# Varying a minibinder against a DUF35 domain-containing protein

The target is a DUF35 domain-containing protein from Pseudomonadota, and the binder is a helical miniprotein of 64 residues. All structures and effects on binding are a prediction model's presumably sensible estimates, and none has been measured.

Target sequence: MATDTRFDGPGPDAQYLQALQERRLMLQHCEDCAAVRFPPALVCRACGSPRLQWRASPGLGSVYSLTTVRDRAGDYNVALVDLEGGARMMSRVEDVAPDAVRIGQRVRARIVAGEEPFVVFAPAEGDAP

Starting design: QTYKERMAEGIRERLSGEYRETGLEMMDDFFEQVQGMGMSEKQKLKMFDLMMQAVMDRIEELKQ

Modelled complex:
């Protein structure tokens, strides 16, 4: 049975969010140039290929860039995080003192549940029981 | 002229070689991820300032 592809089923953003609802961090991998993509798109930004495949990410990564945002409701950071296996995500690092996050710090993704789920990161320290 | 083009010019003026390429890639990453957000113009301007600061901080780290 074929799906009506014109407007059928969710676009890439909706597919990403649906996977987050299922607690899966899914990223697009280009079959032609091997680039791993975030945010979701219809074609590979690096080579233009439409051959993007969804694959699960364990969510491990490191802080690539970081800056602190001063806000009346409380300071937070904005970070670019490089995921192992590829892709770079804009997010923030939680569970750490406001000024303790540093470039190169290892982090792990955490999916914040809700009607509009999203990804944040926290320090990736050995998760021993 | 768009904010992206203005920032790209700033990066080209401040950086060269591999550092310039890194900065431009970071800016493309930031802008692409911000495009889908429902931000006001004031929020976008603040985010763009933060992007430039993050780029320069990353470049400074790479130089070490």
């Amino acid at each position: 049975m074929a799906t009506d592809t014109r407007f059928d089923g969710p676009g890439p953003d909706a597919q990403y969010l649906q996977a987050l609802q299922e607690r899966r961090l899914m990223l697009q991998h280009c079959e032609d140039c091997a680039a791993v993509r975030f945010p979701p798109a219809l074609v590979c930004r690096a080579c233009g290929s439409p051959r993007l495949q969804w694959r699960a990410s364990p969510g491990l990564g490191s802080v690539y860039s970081l800056t602190t945002v001063r806000d009346r409701a409380g300071d937070y950071n904005v970070a670019l995080v490089d995921l192992e296996g590829g892709a770079r995500m804009m997010s923030r690092v939680e569970d750490v003192a406001p000024d303790a996050v540093r470039i190169g710090q290892r982090v792990r993704a955490r999916i914040v549940a809700g009607e509009e789920p999203f990804v944040v990161f926290a320090p990736a320290e050995g998760d021993a029981p | 002229q768009t904010y992206k083009e203005r920032m790209a010019e700033g990066i080209r003026e401040r950086l060269s070689g591999e550092y310039r390429e890194t900065g431009l890639e970071m800016m493309d990453d930031f802008f692409e991820q911000v495009q889908g957000m429902g931000m006001s113009e004031k929020q976008k301007l603040k985010m763009f300032d933060l992007m430039m600061q993050a780029v320069m901080d990353r470049i400074e780290e790479l130089k070490q």

The starting design meets the target with its second and third helices. On helix 2, M26 rests against target Y64, F30 against target L80 and M90, and V34 and M37 against that same methionine. Binder Q33 hydrogen-bonds to the backbone of a target strand, while D29 pairs with target R88, and E32 with target R37 and R45. On helix 3, M47, L50 and A54 lie over target T67, V69 and V78, and farther along, R58 reaches target Y64 and E61 reaches target I103.

Each round mutates the best design so far, and its mutations are kept only if the variant ranks higher.

1. F30→L ranks lower than the starting design. The phenylalanine on helix 2 covers target L80 and M90, and with leucine the binder cannot be placed reliably. Leucine is also hydrophobic, so the loss suggests that this patch needs the reach or the flat face of the ring.

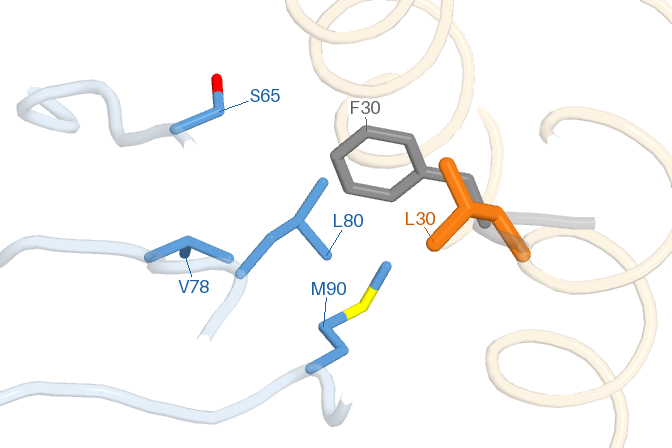
F30→L beside target V78, L80 and M90, with the old side chain in gray, the new one in orange and target residues in blue. These views use one predicted model apiece and draw its polar contacts as dashes; the text goes by what most predictions agree on, which may be fewer bonds.

2. With K4→Q, K46→D and R58→F together, predicted affinity decreases. Binder K4, on helix 1, has no lasting contact, K46 only grazes target V69 and R70, and R58 lies against target Y64. The variant's position on the target is uncertain. Losing the arginine is a plausible cause, but the mutations also make the binder more negative, and their effects cannot be separated.

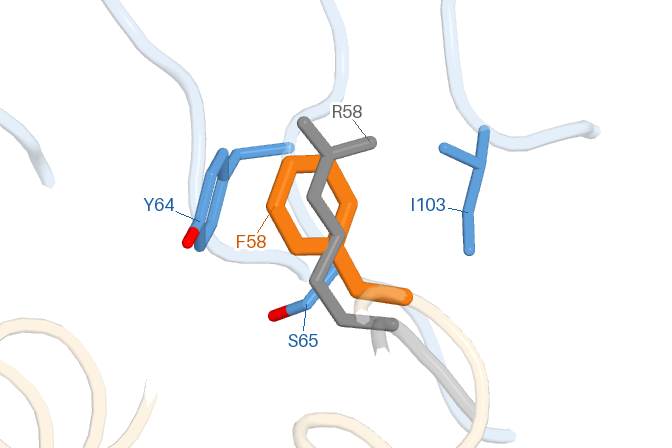
R58→F near target Y64, S65 and I103, with the variant overlaid on the earlier pose.

3. L15→P also ranks lower. This leucine sits in a binder loop without a steady partner on the target, so contacts do not explain why the variant lacks a dependable pose. Proline restricts the backbone and may disturb how the loop arranges the helices.

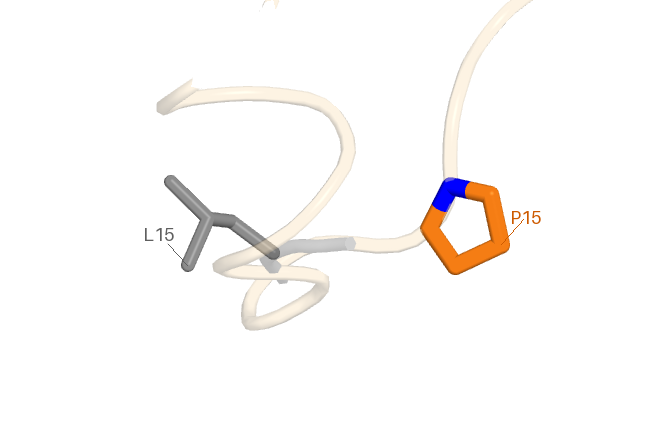
L15→P overlaid on the earlier pose, with no target residue near enough to draw.

4. Predicted affinity decreases sharply with M26→R. The methionine on helix 2 leans on target Y64, whereas the arginine variant finds no convincing placement. Methionine suits an aromatic neighbor, and a charged group is probably costly to shield from water here.

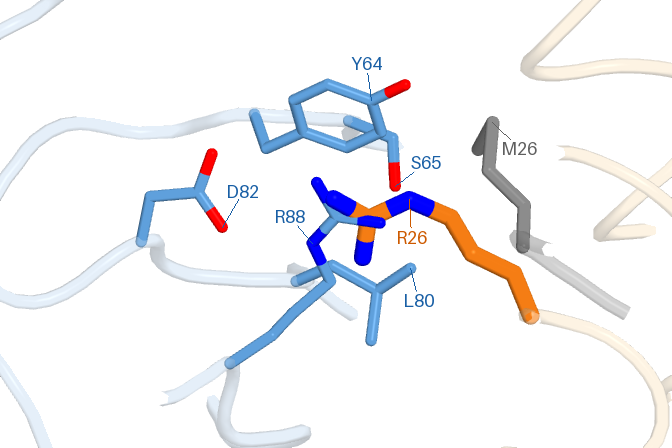
M26→R superimposed on the earlier pose, near target Y64, L80, D82 and R88.

5. The V34→H variant ranks far lower. Valine gives helix 2 a compact nonpolar contact with target M90, and histidine leaves the complex poorly defined. A rigid, polar ring may be hard to fit against this methionine.

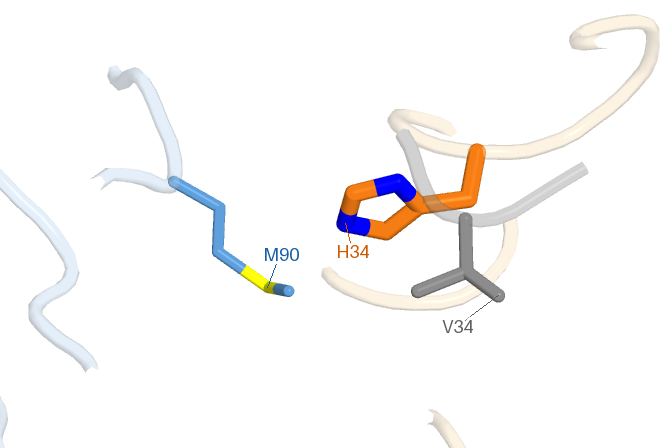
V34→H next to target M90.

6. A54→I increases predicted affinity greatly and is carried forward. Alanine, on helix 3, reaches only target T67. Isoleucine spreads across target S65, L66, T67, V78 and L80, and its backbone hydrogen-bonds to that serine. Elsewhere, binder K46 gains a hydrogen bond to target Y76, and binder R58 settles against target S65, bonding to it through its own backbone. The branched side chain seems to fill space that alanine leaves empty, seating the helix on the target's strands.

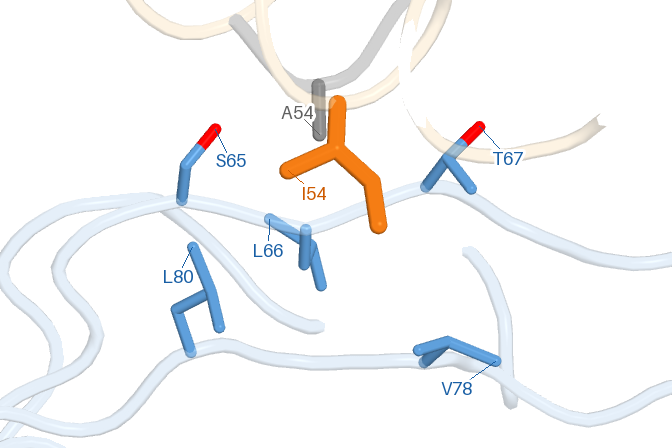
A54→I among target S65, L66, T67, V78 and L80.

7. Q33→F ranks far below the best design so far, which now includes I54. The glutamine on helix 2 nestles against target P39, M89 and M90 and hydrogen-bonds to the backbone of target R88 and M90. With phenylalanine, no reliable pose emerges. A ring cannot supply those bonds and probably leaves the strand's polar groups without a partner.

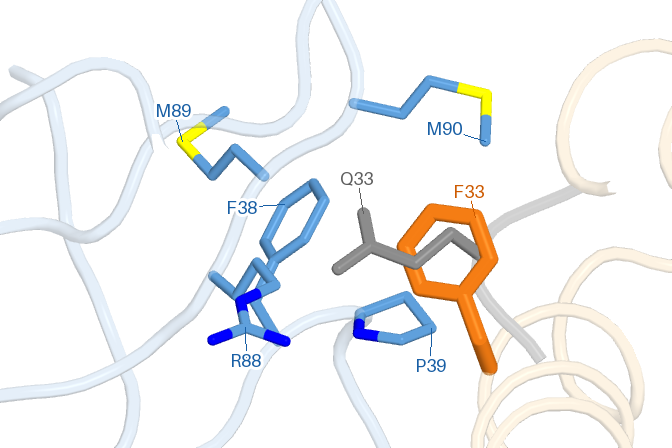
Q33→F with target F38, P39, R88, M89 and M90.

8. D57→L brings a large decrease in predicted affinity. The aspartate on helix 3 only brushes target S65, L66, T67 and I103, yet the leucine variant has no well-defined placement. Such light contacts do not account for the size of the drop, although the site may need a polar side chain.

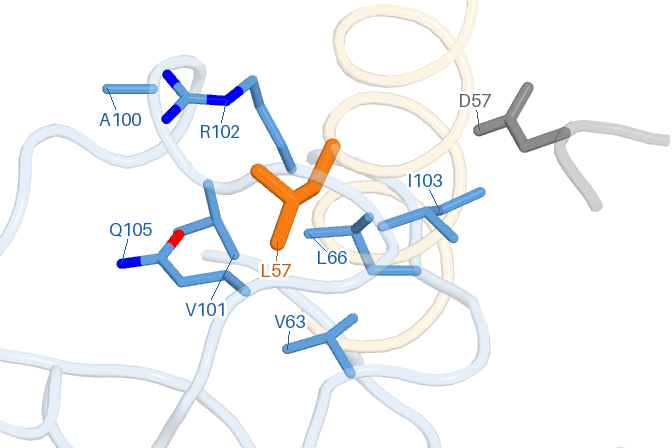
D57→L overlaid on the earlier pose, near target V63, L66, V101 and I103.

9. At the same position, D57→N ranks higher and is kept alongside I54. Where aspartate makes only glancing contact, asparagine hydrogen-bonds to the backbone of target L66. The two side chains are similar in size, but the amide is neutral and can donate a hydrogen bond. Neither a charged aspartate nor a leucine side chain can do so, which may explain why asparagine fares best.

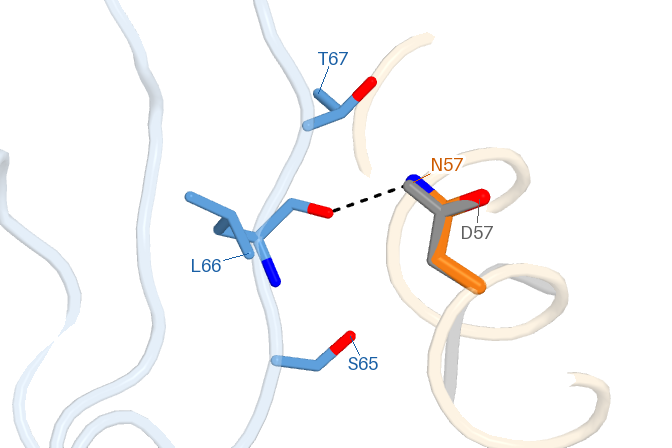
D57→N beside target S65, L66 and T67.

10. E32→Q leaves predicted affinity about the same, so glutamate stays. On helix 2, it forms a salt bridge with target R37 and lies along target R45. Glutamine keeps the latter contact but gives up the bridge. The charge pair appears to add little, as is common where water competes for both partners.

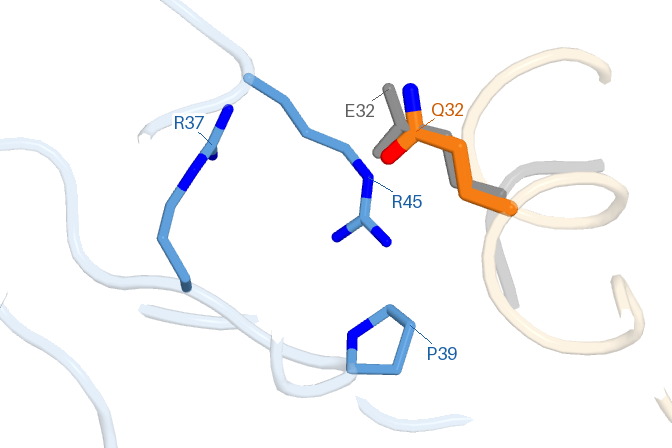
E32→Q with target R37, P39 and R45.

11. Combining E32→W, M37→Y and I54→W gives a design that ranks far lower. Beforehand, E32 engages target R37 and R45, M37 touches target M90, and I54 fits closely against the strands. Afterward, the binder cannot be positioned with confidence. Crowding by the large rings is a likely reason, perhaps at binder position 54, but no mutation is tested alone.

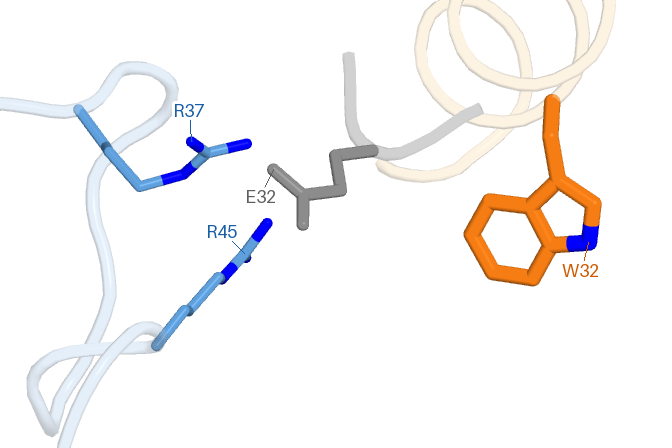
E32→W near target R37 and R45, with the variant superimposed on the earlier pose.

12. Predicted affinity decreases steeply with L50→F, Q53→M and R58→S, all on helix 3. The binder shifts, and its residue 50 moves from target T67 and V69 to target S65, L66 and T67. Methionine loses the hydrogen bond that Q53 makes to target T67. Serine bonds to target Y64 and R88 but lacks the arginine's packing against target Y64 and S65. Binder D29 gains a salt bridge with target R45, while E32 loses its bridge and I54 its backbone bond. The new contacts apparently do not make up for the old seating.

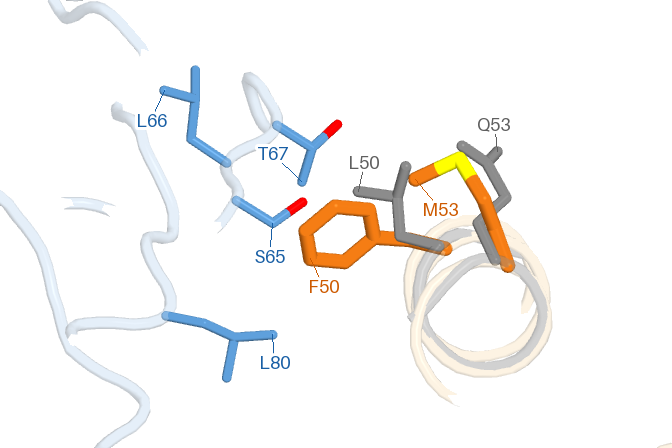
L50→F and Q53→M by target S65, L66, T67 and L80, with the old binder overlaid on the new pose.

13. E32→D ranks about level with the best design so far and is not kept. The shorter acid retains the salt bridge with target R37 and adds one with target R45. Taken with round 10, this suggests that neither adding nor removing a charge pair here matters much.

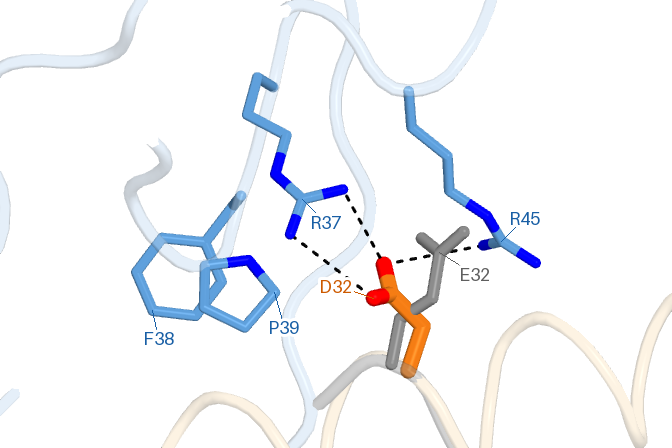
E32→D beside target R37, F38, P39 and R45.

14. Together, L50→G, I54→L and E61→G rank far lower. The glycines give up most of the contact with target T67 and V69 at binder position 50, and the contact with target I103 at position 61. Leucine keeps much of the isoleucine's footprint but misses target V78, and binder R58 no longer rests on target S65. Lost packing and glycine's tendency to loosen a helix could both contribute.

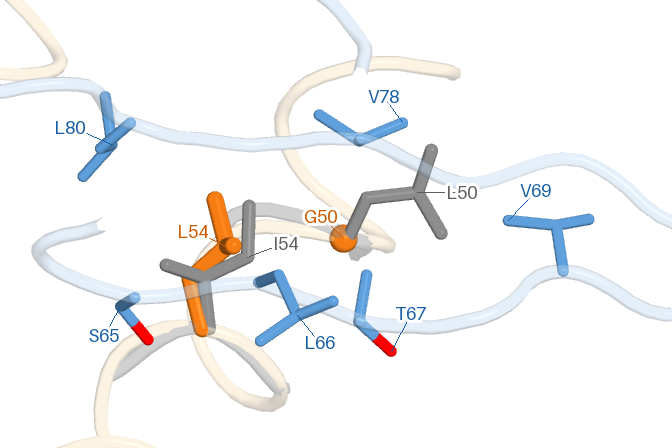
I54→L and L50→G over target S65, T67, V69, V78 and L80.

15. With T22→I, predicted affinity is essentially unchanged, and threonine remains. Both side chains merely skim target Y64 from helix 2. Extra hydrophobic surface probably earns little this far toward the rim of the interface.

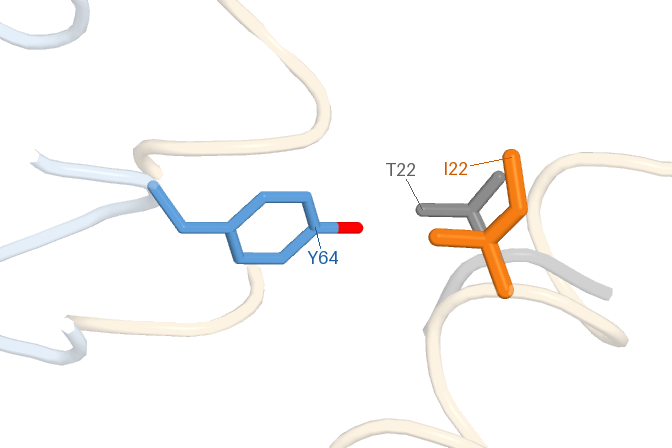
T22→I near target Y64.

16. M47→Q makes little difference to the ranking and is set aside. In the best design so far, this helix 3 methionine lies against target M90. Glutamine hardly reaches it, while binder Q33 picks up contact with target F38. Either the methionine's contribution is modest or the two changes offset each other.

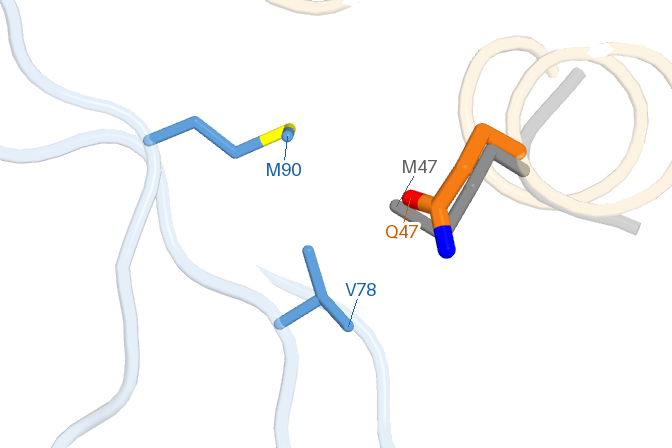
M47→Q with target V78 and M90.

17. The variant carrying D29→E, K46→V and I54→Q ranks far lower. Glutamate forms a salt bridge with target R88, which D29 by now only grazes, and valine loses a faint contact with target Y76. Glutamine hydrogen-bonds to target S65 and T67 and to the backbone of target L66 and V78, but lacks the isoleucine's packing against target V78 and L80. Binder Q53 and R58 also lose bonds to target T67 and S65, respectively. The new polar contacts may not repay the lost nonpolar fit, though the mutations are not tested separately.

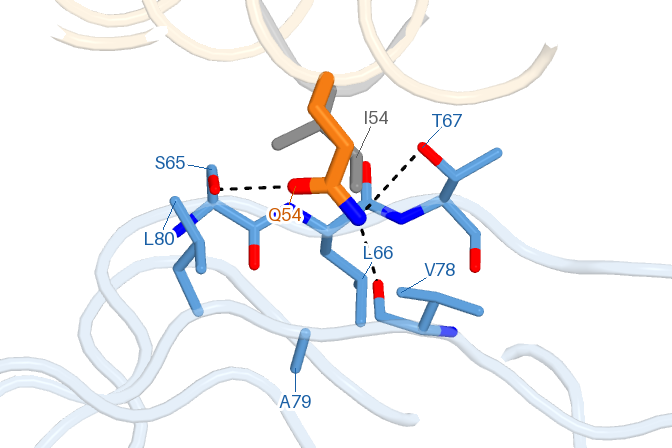
I54→Q among target S65, L66, T67, V78 and L80.

18. Predicted affinity increases with V34→M, L50→V and M51→H, and all three are kept. Valine at binder position 50 contacts target V69 and V78, where leucine meets target T67 and V69. M34 touches target M90 more lightly than V34 does, and H51 just reaches it, where M51 has no steady contact. Binder D29 and Q33 gain packing against target R88 and F38, respectively, while Q53 loses its bond to target T67 and I54 its contact with target L80. These mixed changes do not clearly explain the gain, and no single mutation can take the credit.

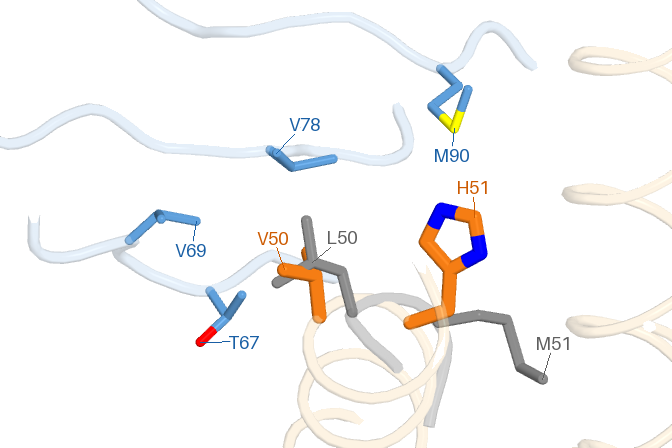
L50→V and M51→H near target T67, V69, V78 and M90.

The best design overall comes from round 18 and carries V34→M, L50→V, M51→H, A54→I and D57→N. It ranks far higher than the start, and its interface is predicted with confidence.

Final design: QTYKERMAEGIRERLSGEYRETGLEMMDDFFEQMQGMGMSEKQKLKMFDVHMQIVMNRIEELKQ

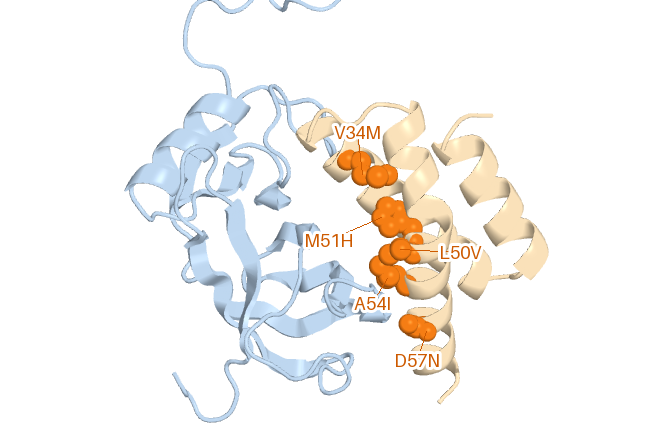
The final complex, with the target in pale blue, the binder in pale orange and side chains that differ from the start as orange spheres.

Against this target, the predictions favor a close nonpolar fit over the strands, combined with hydrogen bonds to their backbone. The clearest preferences are isoleucine at binder position 54, over target S65 to T67 and V78, phenylalanine at 30, on target L80 and M90, and methionine at 26, against target Y64. Amides are favored where the target's backbone is within reach: binder Q33 at target R88 and M90, and binder N57 at target L66. An aliphatic residue at binder position 50, arginine at 58 and glutamate at 61 extend the interface, although the evidence for them comes only from combined mutations.

The predictions disfavor hydrophobic replacements for the two amides, arginine at binder position 26, leucine at 30, histidine at 34 and proline at 15. Combinations that put several large rings or glycines into the interface also fare poorly. Binder positions 22, 32 and 47 tolerate the single mutations tried without benefit, so predicted affinity appears to depend more on well-sized nonpolar side chains and well-placed amides than on extra salt bridges.